Reshaping a nanobody against a Desulfurococcaceae nucleotide-binding protein

An arginine on a strand near the start of the target's chain offers a binder a positive charge, hydrogen-bond donors and a long side chain to lie against. The target is a nucleotide-binding protein from Desulfurococcaceae, possibly just one domain of it, and the binder is a nanobody.

Target sequence: MGRVVLDTSVVAKSVLAPPRYLERDIYKREIETRQKIRVILSLLEKMNYKVFFPKAGIIEVASVLKRSGMPREHVLKVVESLNNTFIVIDEDVVYDKALEVALTTAPSGFDTYFLALALLTDSLLVTDDKGMANQARRLRLNVIFVRETSTEEIRAKLLGQ

Starting nanobody: QVQLQESGGGLVQAGGSLRLSCAASGSTSSIRVSDWDRQAPGKQRELVATILPGDVLAYADSVKGRFTISRDNAKNTVYLQMNSLKPEDTAVYYCNAHVPRRGGIGLDYWGQGTQVTVSS

Predicted starting complex, target first:
Amino acid sequence: MGRVVLDTSVVAKSVLAPPRYLERDIYKREIETRQKIRVILSLLEKMNYKVFFPKAGIIEVASVLKRSGMPREHVLKVVESLNNTFIVIDEDVVYDKALEVALTTAPSGFDTYFLALALLTDSLLVTDDKGMANQARRLRLNVIFVRETSTEEIRAKLLGQ
Amino acid sequence: QVQLQESGGGLVQAGGSLRLSCAASGSTSSIRVSDWDRQAPGKQRELVATILPGDVLAYADSVKGRFTISRDNAKNTVYLQMNSLKPEDTAVYYCNAHVPRRGGIGLDYWGQGTQVTVSS
């Protein structure tokens, strides 16, 4: 049974459509990225993956969704879904490892908790943030950087091929 | 390699208690994470509790305050103390040991499972 940490970029893109005002090539990439995220989420459910998520990350998702124009009631439904679907981890448990990560690679504050949780649980990290992916590689984590990973590679990693 | 043996399951009345044990043998010093999962009939396996070498990581919301995961390093054994049992706790309980692998996804080792049945 697999172990995964999804970061805020993946969760947000799973529920938000890319803005239509994006430059053409960027919009195409974002559409393809969202399609890959859907494949990932489907495989995680089908293969019954344990999905770990830091509690602070739920607040970060809520803030991102609200700033993107999502109505209050819809944001609260997403928050409820995350709490019911993911293994949500309190910061106290992650704190010592998060401090170690902060002192090793100096990521941003929220990134620190995602990286620390992936280390503690020996989880595959899935992100569409290049900075997060680079930090994960420096920490020797297994990582999927969604926009730069083919659907075939995604399937191989999640199905154990 | 790691081998796991669960014990302590059985039939108990609602409100009762059981203690499950998961004895590990083999390369036990390589274990990074230990879990208790359960599977009720017709349902997917779900996490019950997770423990790291130095600290408890998580409990499922449905068991918080009633179940306690612990570890005895001298015996290479992980325990699940289950108090205030309810009929919805009826399931096969599995222990898992997760071992990181250099250059890849870590390996999970599972026990055979132990049946817990809570009668009303």

Numbering runs sequentially along each chain, with no antibody scheme. The arginine is the target's R3. In the starting design, the binder's D35 and D108 form salt bridges with it, N96 and H98 hydrogen-bond to it, and V33 rests against it. The binder's D35 and D37 also pair with target K50, while its CDR2 loop meets nonpolar target residues including V93 and L120.

All structures and outcomes here are computed, with binding judged by a model and never measured. Each mutant is built on and compared with the parent, the best design so far.

What happens with L to I at position 52, in CDR2?

Result: The modelled interface improves, and this mutant becomes the parent. The binder's L52 sits against target L120, whereas isoleucine only grazes it, and binder L57 loses its packing with target I89. These thinner contacts do not explain the gain.

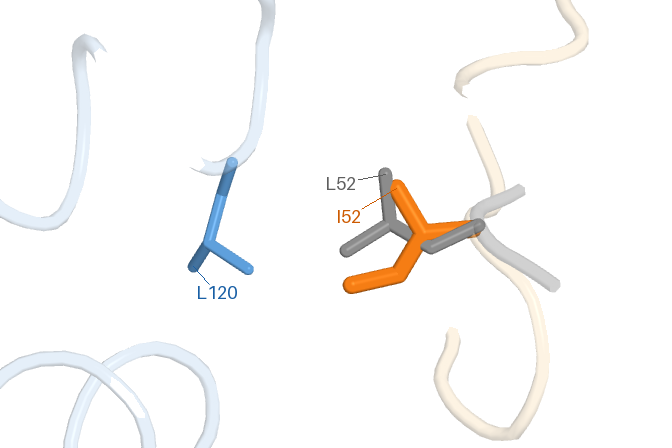
L to I at position 52 beside target L120, with the old side chain gray, the new one orange and target residues blue. Dashes in these pictures mark polar contacts in a single prediction; the text counts only contacts that most of the models share.

What about I to M at position 52, with I to P at position 105 in CDR3?

Result: The calculation favors the pair, and both swaps carry forward. Methionine, long and flexible, restores packing against target L120. Binder I105 skims target N142, K157 and Q161, and proline skims only N142. Elsewhere, binder V56 settles against target V93 and L120, and binder K64 forms a salt bridge with target D90. Binder V33 loosens from target T121, and binder R45 loses its backbone hydrogen bond to target N48. Better nonpolar contact around CDR2 may contribute, but neither swap can be credited alone.

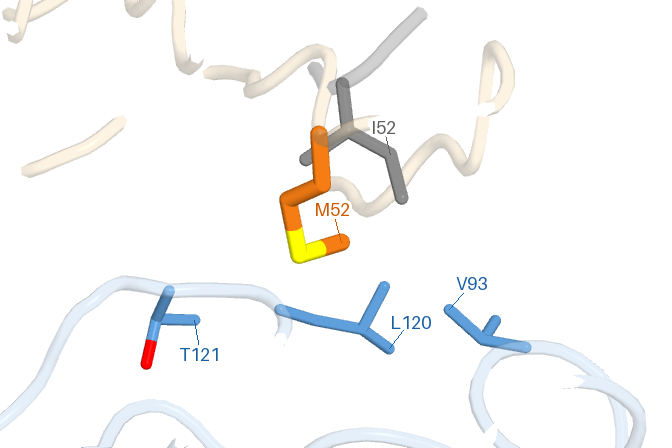
I to M at position 52, with target V93, L120 and T121.

How does the design respond to D to Y at position 35, in CDR1, and P to L at position 53, in CDR2?

Result: The predicted loss is large, and the model cannot place the binder reliably. In the parent, binder D35 pairs with target R3 and K50, while binder P53 just brushes target L120. Putting a bulky, neutral ring where an acid meets positive charges is a plausible cause, though the leucine may share the blame.

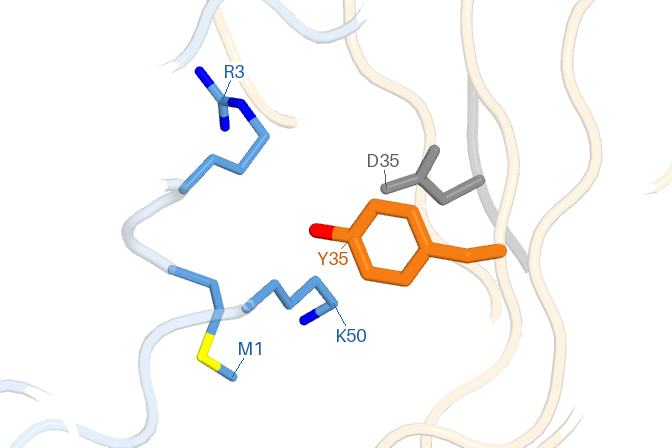
D to Y at position 35, with target M1, R3 and K50.

And D to N at position 35, with P to V at position 100 in CDR3?

Result: This mutant is expected to be a much weaker binder, and it has no dependable pose. Asparagine is about the size of aspartate but lacks the charge to form salt bridges with target R3 and K50. The other swap removes a proline that lies against target D122 and may stiffen the loop. Either change could be responsible.

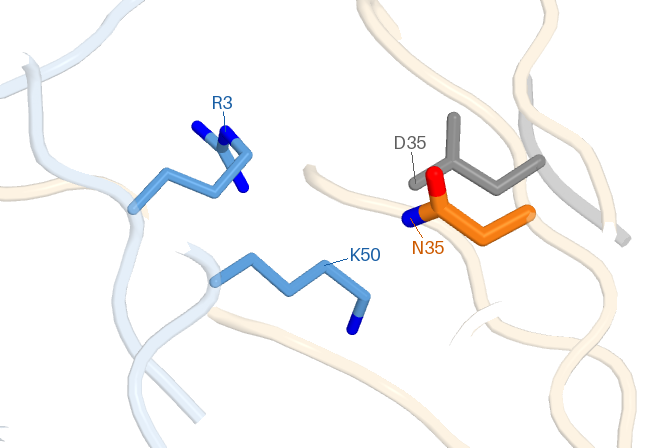
D to N at position 35, with target R3 and K50.

What comes of D to E at position 35, with G to L at position 104 in CDR3?

Result: The calculation sees little difference, so the parent stays. Glutamate keeps the salt bridges with target R3 and K50 despite its extra length. Leucine merely grazes target N142, to which the glycine's backbone is hydrogen-bonded. Taken together, the mutants at position 35 suggest that charge matters more than exact size, though each carries another swap.

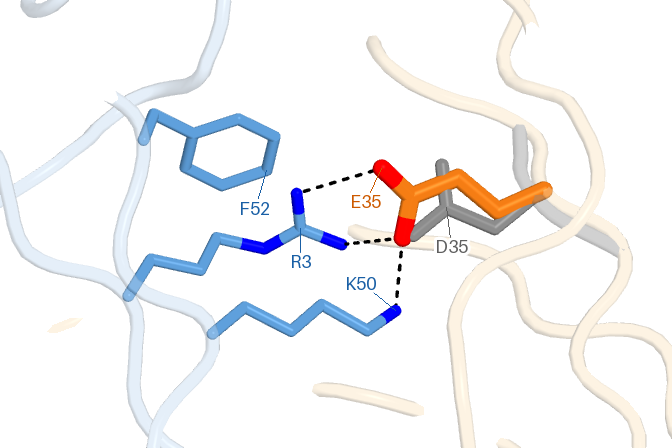
D to E at position 35, with target R3, K50 and F52.

What does P to W at position 53 do on its own?

Result: The modelled interface deteriorates sharply. Proline lightly touches target L120, but tryptophan finds no lasting contact. Binder V56 leaves target V93 and L120, and binder K64 parts from target D90. Hydrogen bonds form from binder R32 to the backbone of target L119 and from the backbone of binder R45 to target N48, without making up the loss. The large ring may unsettle CDR2.

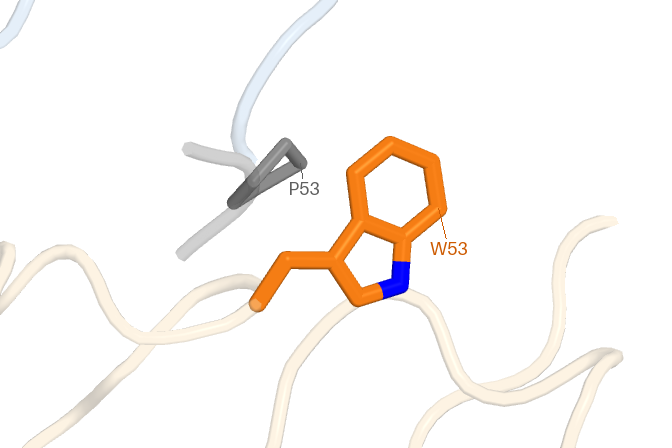
P to W at position 53, with the old binder laid onto the new pose and no target residue close enough to draw.

What about V to M at position 33, in CDR1, with D to Y at position 108, in CDR3?

Result: The pair is strongly disfavored by the calculation, which finds no trustworthy pose. The parent's V33 sits loosely among target R3, L120 and T121, where methionine may be too long. Tyrosine also removes the acid that pairs binder position 108 with target R3. The two effects cannot be separated here.

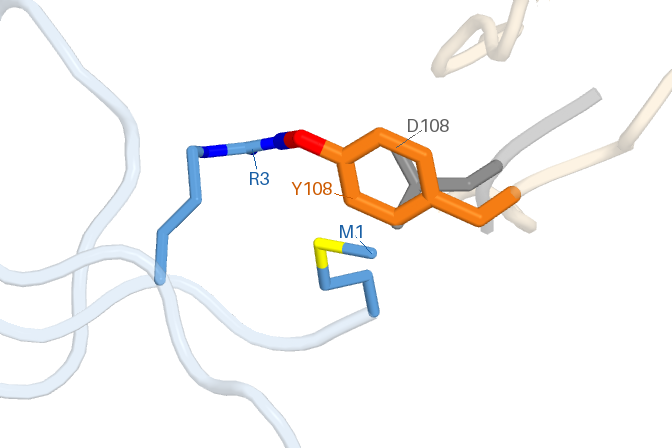
D to Y at position 108, with target M1 and R3.

How does P to G at position 53 fare?

Result: The swap is expected to hurt badly. Glycine gives up proline's light touch on target L120. As with tryptophan, binder V56 comes away from target V93 and L120, and the salt bridge between binder K64 and target D90 goes, while binder R45 regains its backbone hydrogen bond to target N48. Such different residues causing similar damage suggests that this position helps set the shape of CDR2.

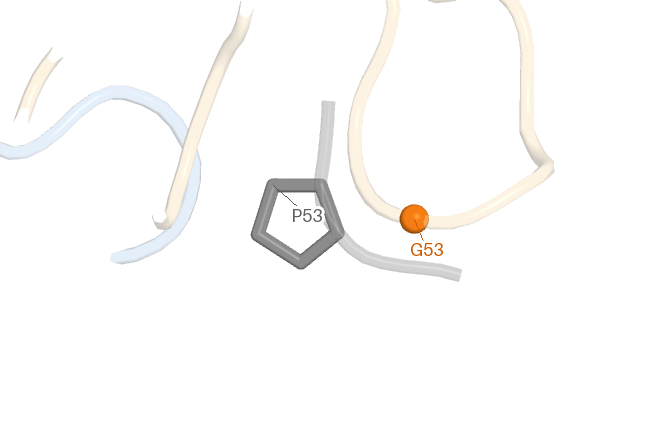
P to G at position 53, with the old binder laid onto the new pose and no target residue near enough to show.

What if V to M at position 33 comes with G to L at position 106, in CDR3?

Result: A large loss is predicted, with no reliable placement of the binder. The parent's G106 only brushes target D122, and leucine could crowd that spot or restrict the loop. Methionine at position 33, next to target R3, L120 and T121, is common to two failed mutants, which makes it a suspect without proving the case.

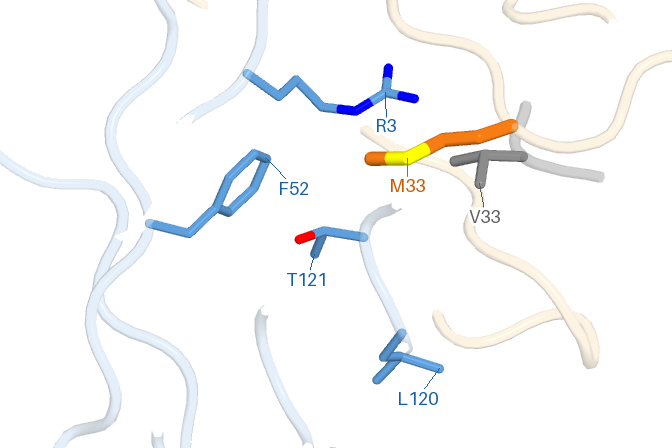
V to M at position 33, with target R3, F52, L120 and T121.

What does V to I at position 33 do?

Result: This mutant is expected to be a stronger binder and takes over as parent. Isoleucine keeps valine's branched shape and adds a carbon, turning loose contact with target R3 and T121 into real packing. That closer fit probably explains the gain, which comes even though binder D108 loses its salt bridge with R3 and binder R102 moves near the like-charged target R140.

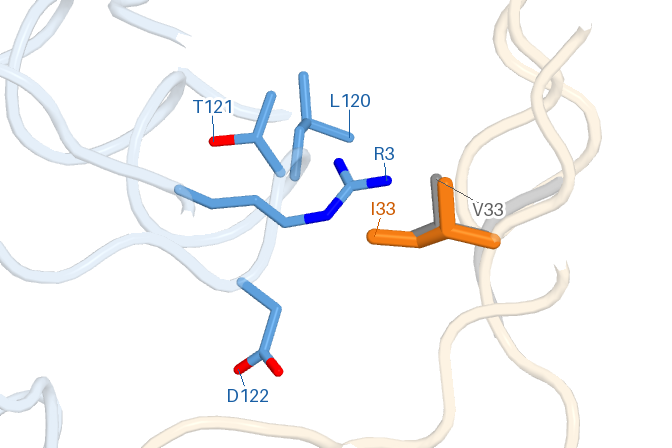
V to I at position 33, with target R3, L120, T121 and D122.

What follows from N to S at position 96 and H to M at position 98, both in CDR3?

Result: The calculation heavily disfavors the pair and settles on no clear pose. Binder N96 hydrogen-bonds to target R3, and binder H98 both hydrogen-bonds to and lies against target R3 and D122. Serine may be too short to reach, and methionine is a poor hydrogen-bonding partner, so this polar network is probably disrupted.

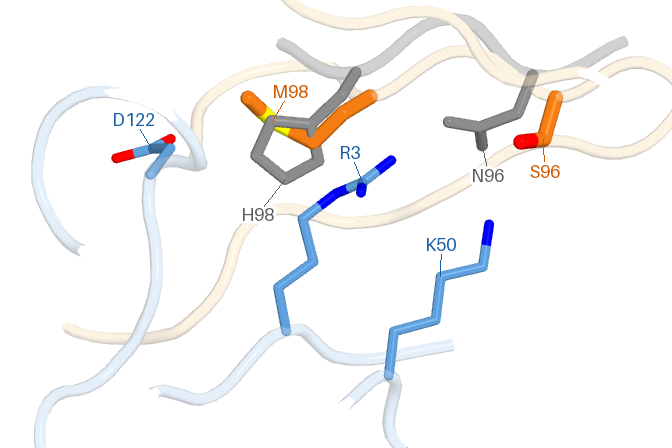
H to M at position 98 and N to S at position 96, with target R3, K50 and D122.

How about H to D at position 98, with G to R at position 104?

Result: Predicted binding falls steeply, and the pose is again uncertain. An aspartate might seem to suit target R3, but the histidine it replaces also contacts target D122, which would repel an acid. Arginine meanwhile adds bulk and charge where the binder's glycine hydrogen-bonds to target N142. Neither swap is tested alone.

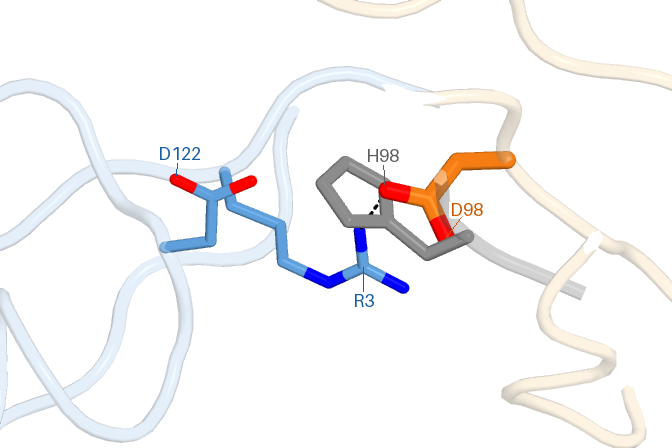
H to D at position 98, with target R3 and D122.

What happens with I to F at position 33?

Result: The swap is expected to hurt greatly, leaving no credible pose. Isoleucine fits against target R3 and T121, and a rigid aromatic ring probably needs more room than they allow. With the methionine mutants, this suggests a small space suited to compact, branched side chains.

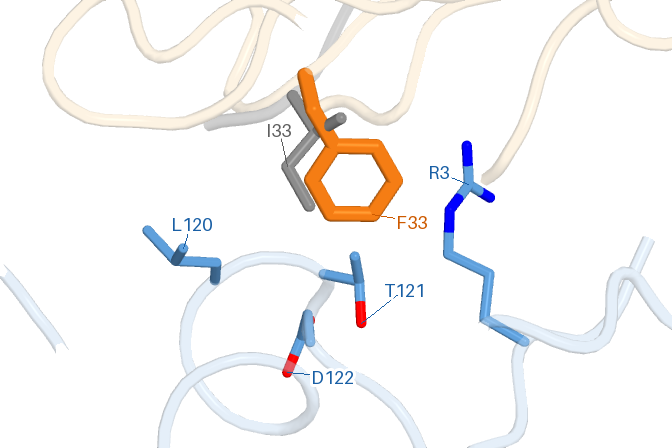
I to F at position 33, with target R3, L120, T121 and D122.

And H to F at position 98, with R to Y at position 102 in CDR3?

Result: The modelled interface deteriorates severely. Phenylalanine still lies against target R3 and D122 but cannot make histidine's hydrogen bonds. Tyrosine removes the like-charge encounter with target R140 yet makes no stable contact, and binder G104 loses its hydrogen bond to target N142. Histidine's ability to both donate and accept hydrogen bonds may be what position 98 needs, although every replacement comes with another swap.

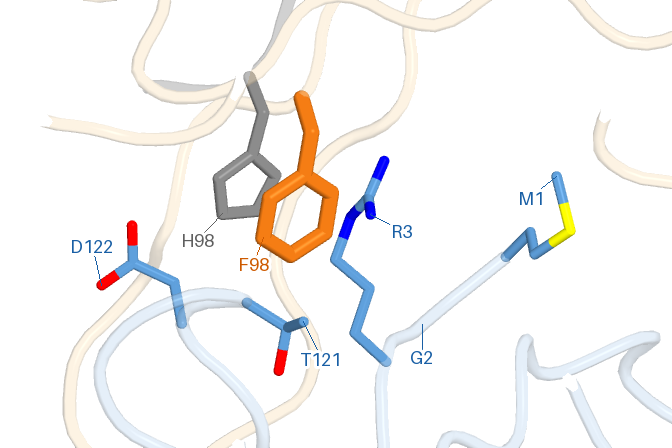
H to F at position 98, with target M1, G2, R3, T121 and D122.

What does L to I at position 57, in CDR2, change?

Result: Predicted binding is essentially level, and the parent is retained. Leucine and isoleucine alike only skim target V93, so the branching of this side chain seems to matter little.

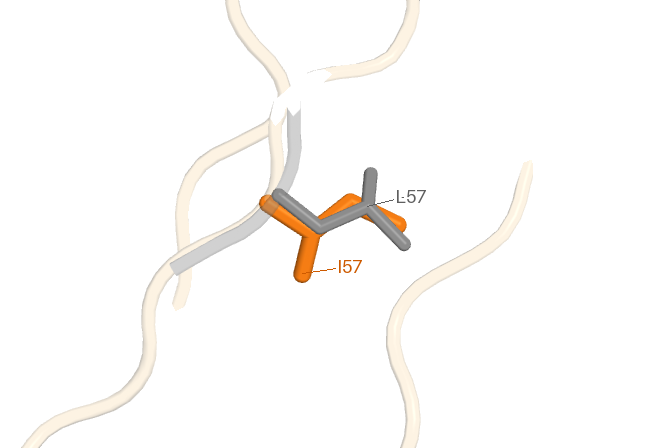
L to I at position 57, with no target residue close enough to draw.

How does G to Y at position 104 turn out?

Result: The calculation has no real preference, and the swap is not kept. Glycine's backbone hydrogen bond to target N142 gives way to a glancing contact, while binder D108 regains its salt bridge with target R3. These changes may offset each other, or position 104 may simply tolerate bulk.

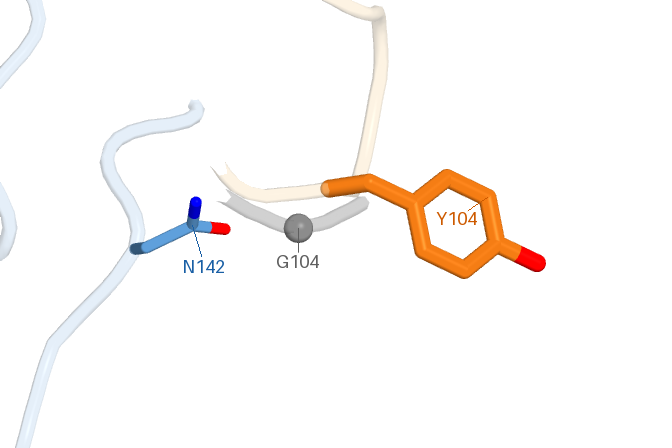
G to Y at position 104, with target N142.

What about P to V at position 53, with L to I at position 57?

Result: The pair brings a predicted gain, and both swaps are kept. Where proline only brushes target L120, valine nestles against it and forms a backbone-to-backbone hydrogen bond with it. Binder M52 adds packing with target T121, and binder D108 pairs with target R3 again. Binder I57 still only skims target V93 and is neutral alone, which points to the valine. Unlike proline, valine has a backbone NH, but so do glycine and tryptophan, so its compact, branched shape probably matters too.

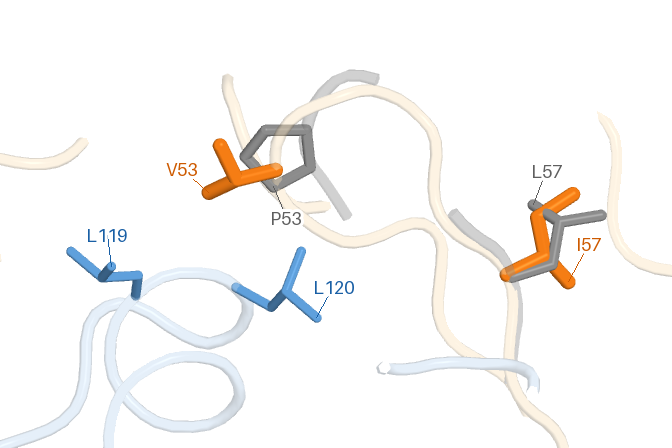
P to V at position 53 and L to I at position 57, with target L119 and L120.

This last mutant is the best design overall. It differs from the start by I33, M52, V53, I57 and P105, has a confidently modelled interface, and is expected to be a much stronger binder.

Final nanobody: QVQLQESGGGLVQAGGSLRLSCAASGSTSSIRISDWDRQAPGKQRELVATIMVGDVIAYADSVKGRFTISRDNAKNTVYLQMNSLKPEDTAVYYCNAHVPRRGGPGLDYWGQGTQVTVSS

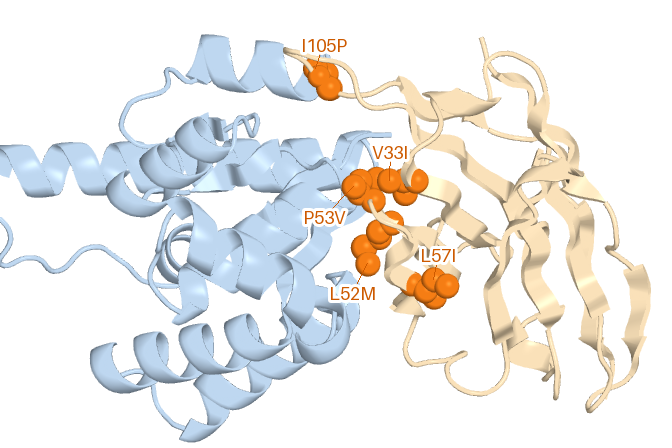
The whole final complex, with the target pale blue, the binder pale orange and side chains that differ from the start as orange spheres.

The predictions favor a binder that surrounds target R3 with acidic and polar partners. That means an acid at position 35, which also reaches target K50, with asparagine at 96 and histidine at 98, the latter spanning R3 and target D122. Binder D37, D108 and K64 add salt bridges with target K50, R3 and D90 respectively, though that of D108 comes and goes.

Around target V93, L120 and T121, the predictions favor nonpolar side chains of modest size: isoleucine at 33, methionine at 52, and valine at 53 and 56. Positions 57 and 104 look more forgiving. The calculation argues against phenylalanine at 33 and tryptophan or glycine at 53. With less certainty, because those swaps come in pairs, it also argues against methionine at 33, losing the charge at 35, and replacing the histidine at 98.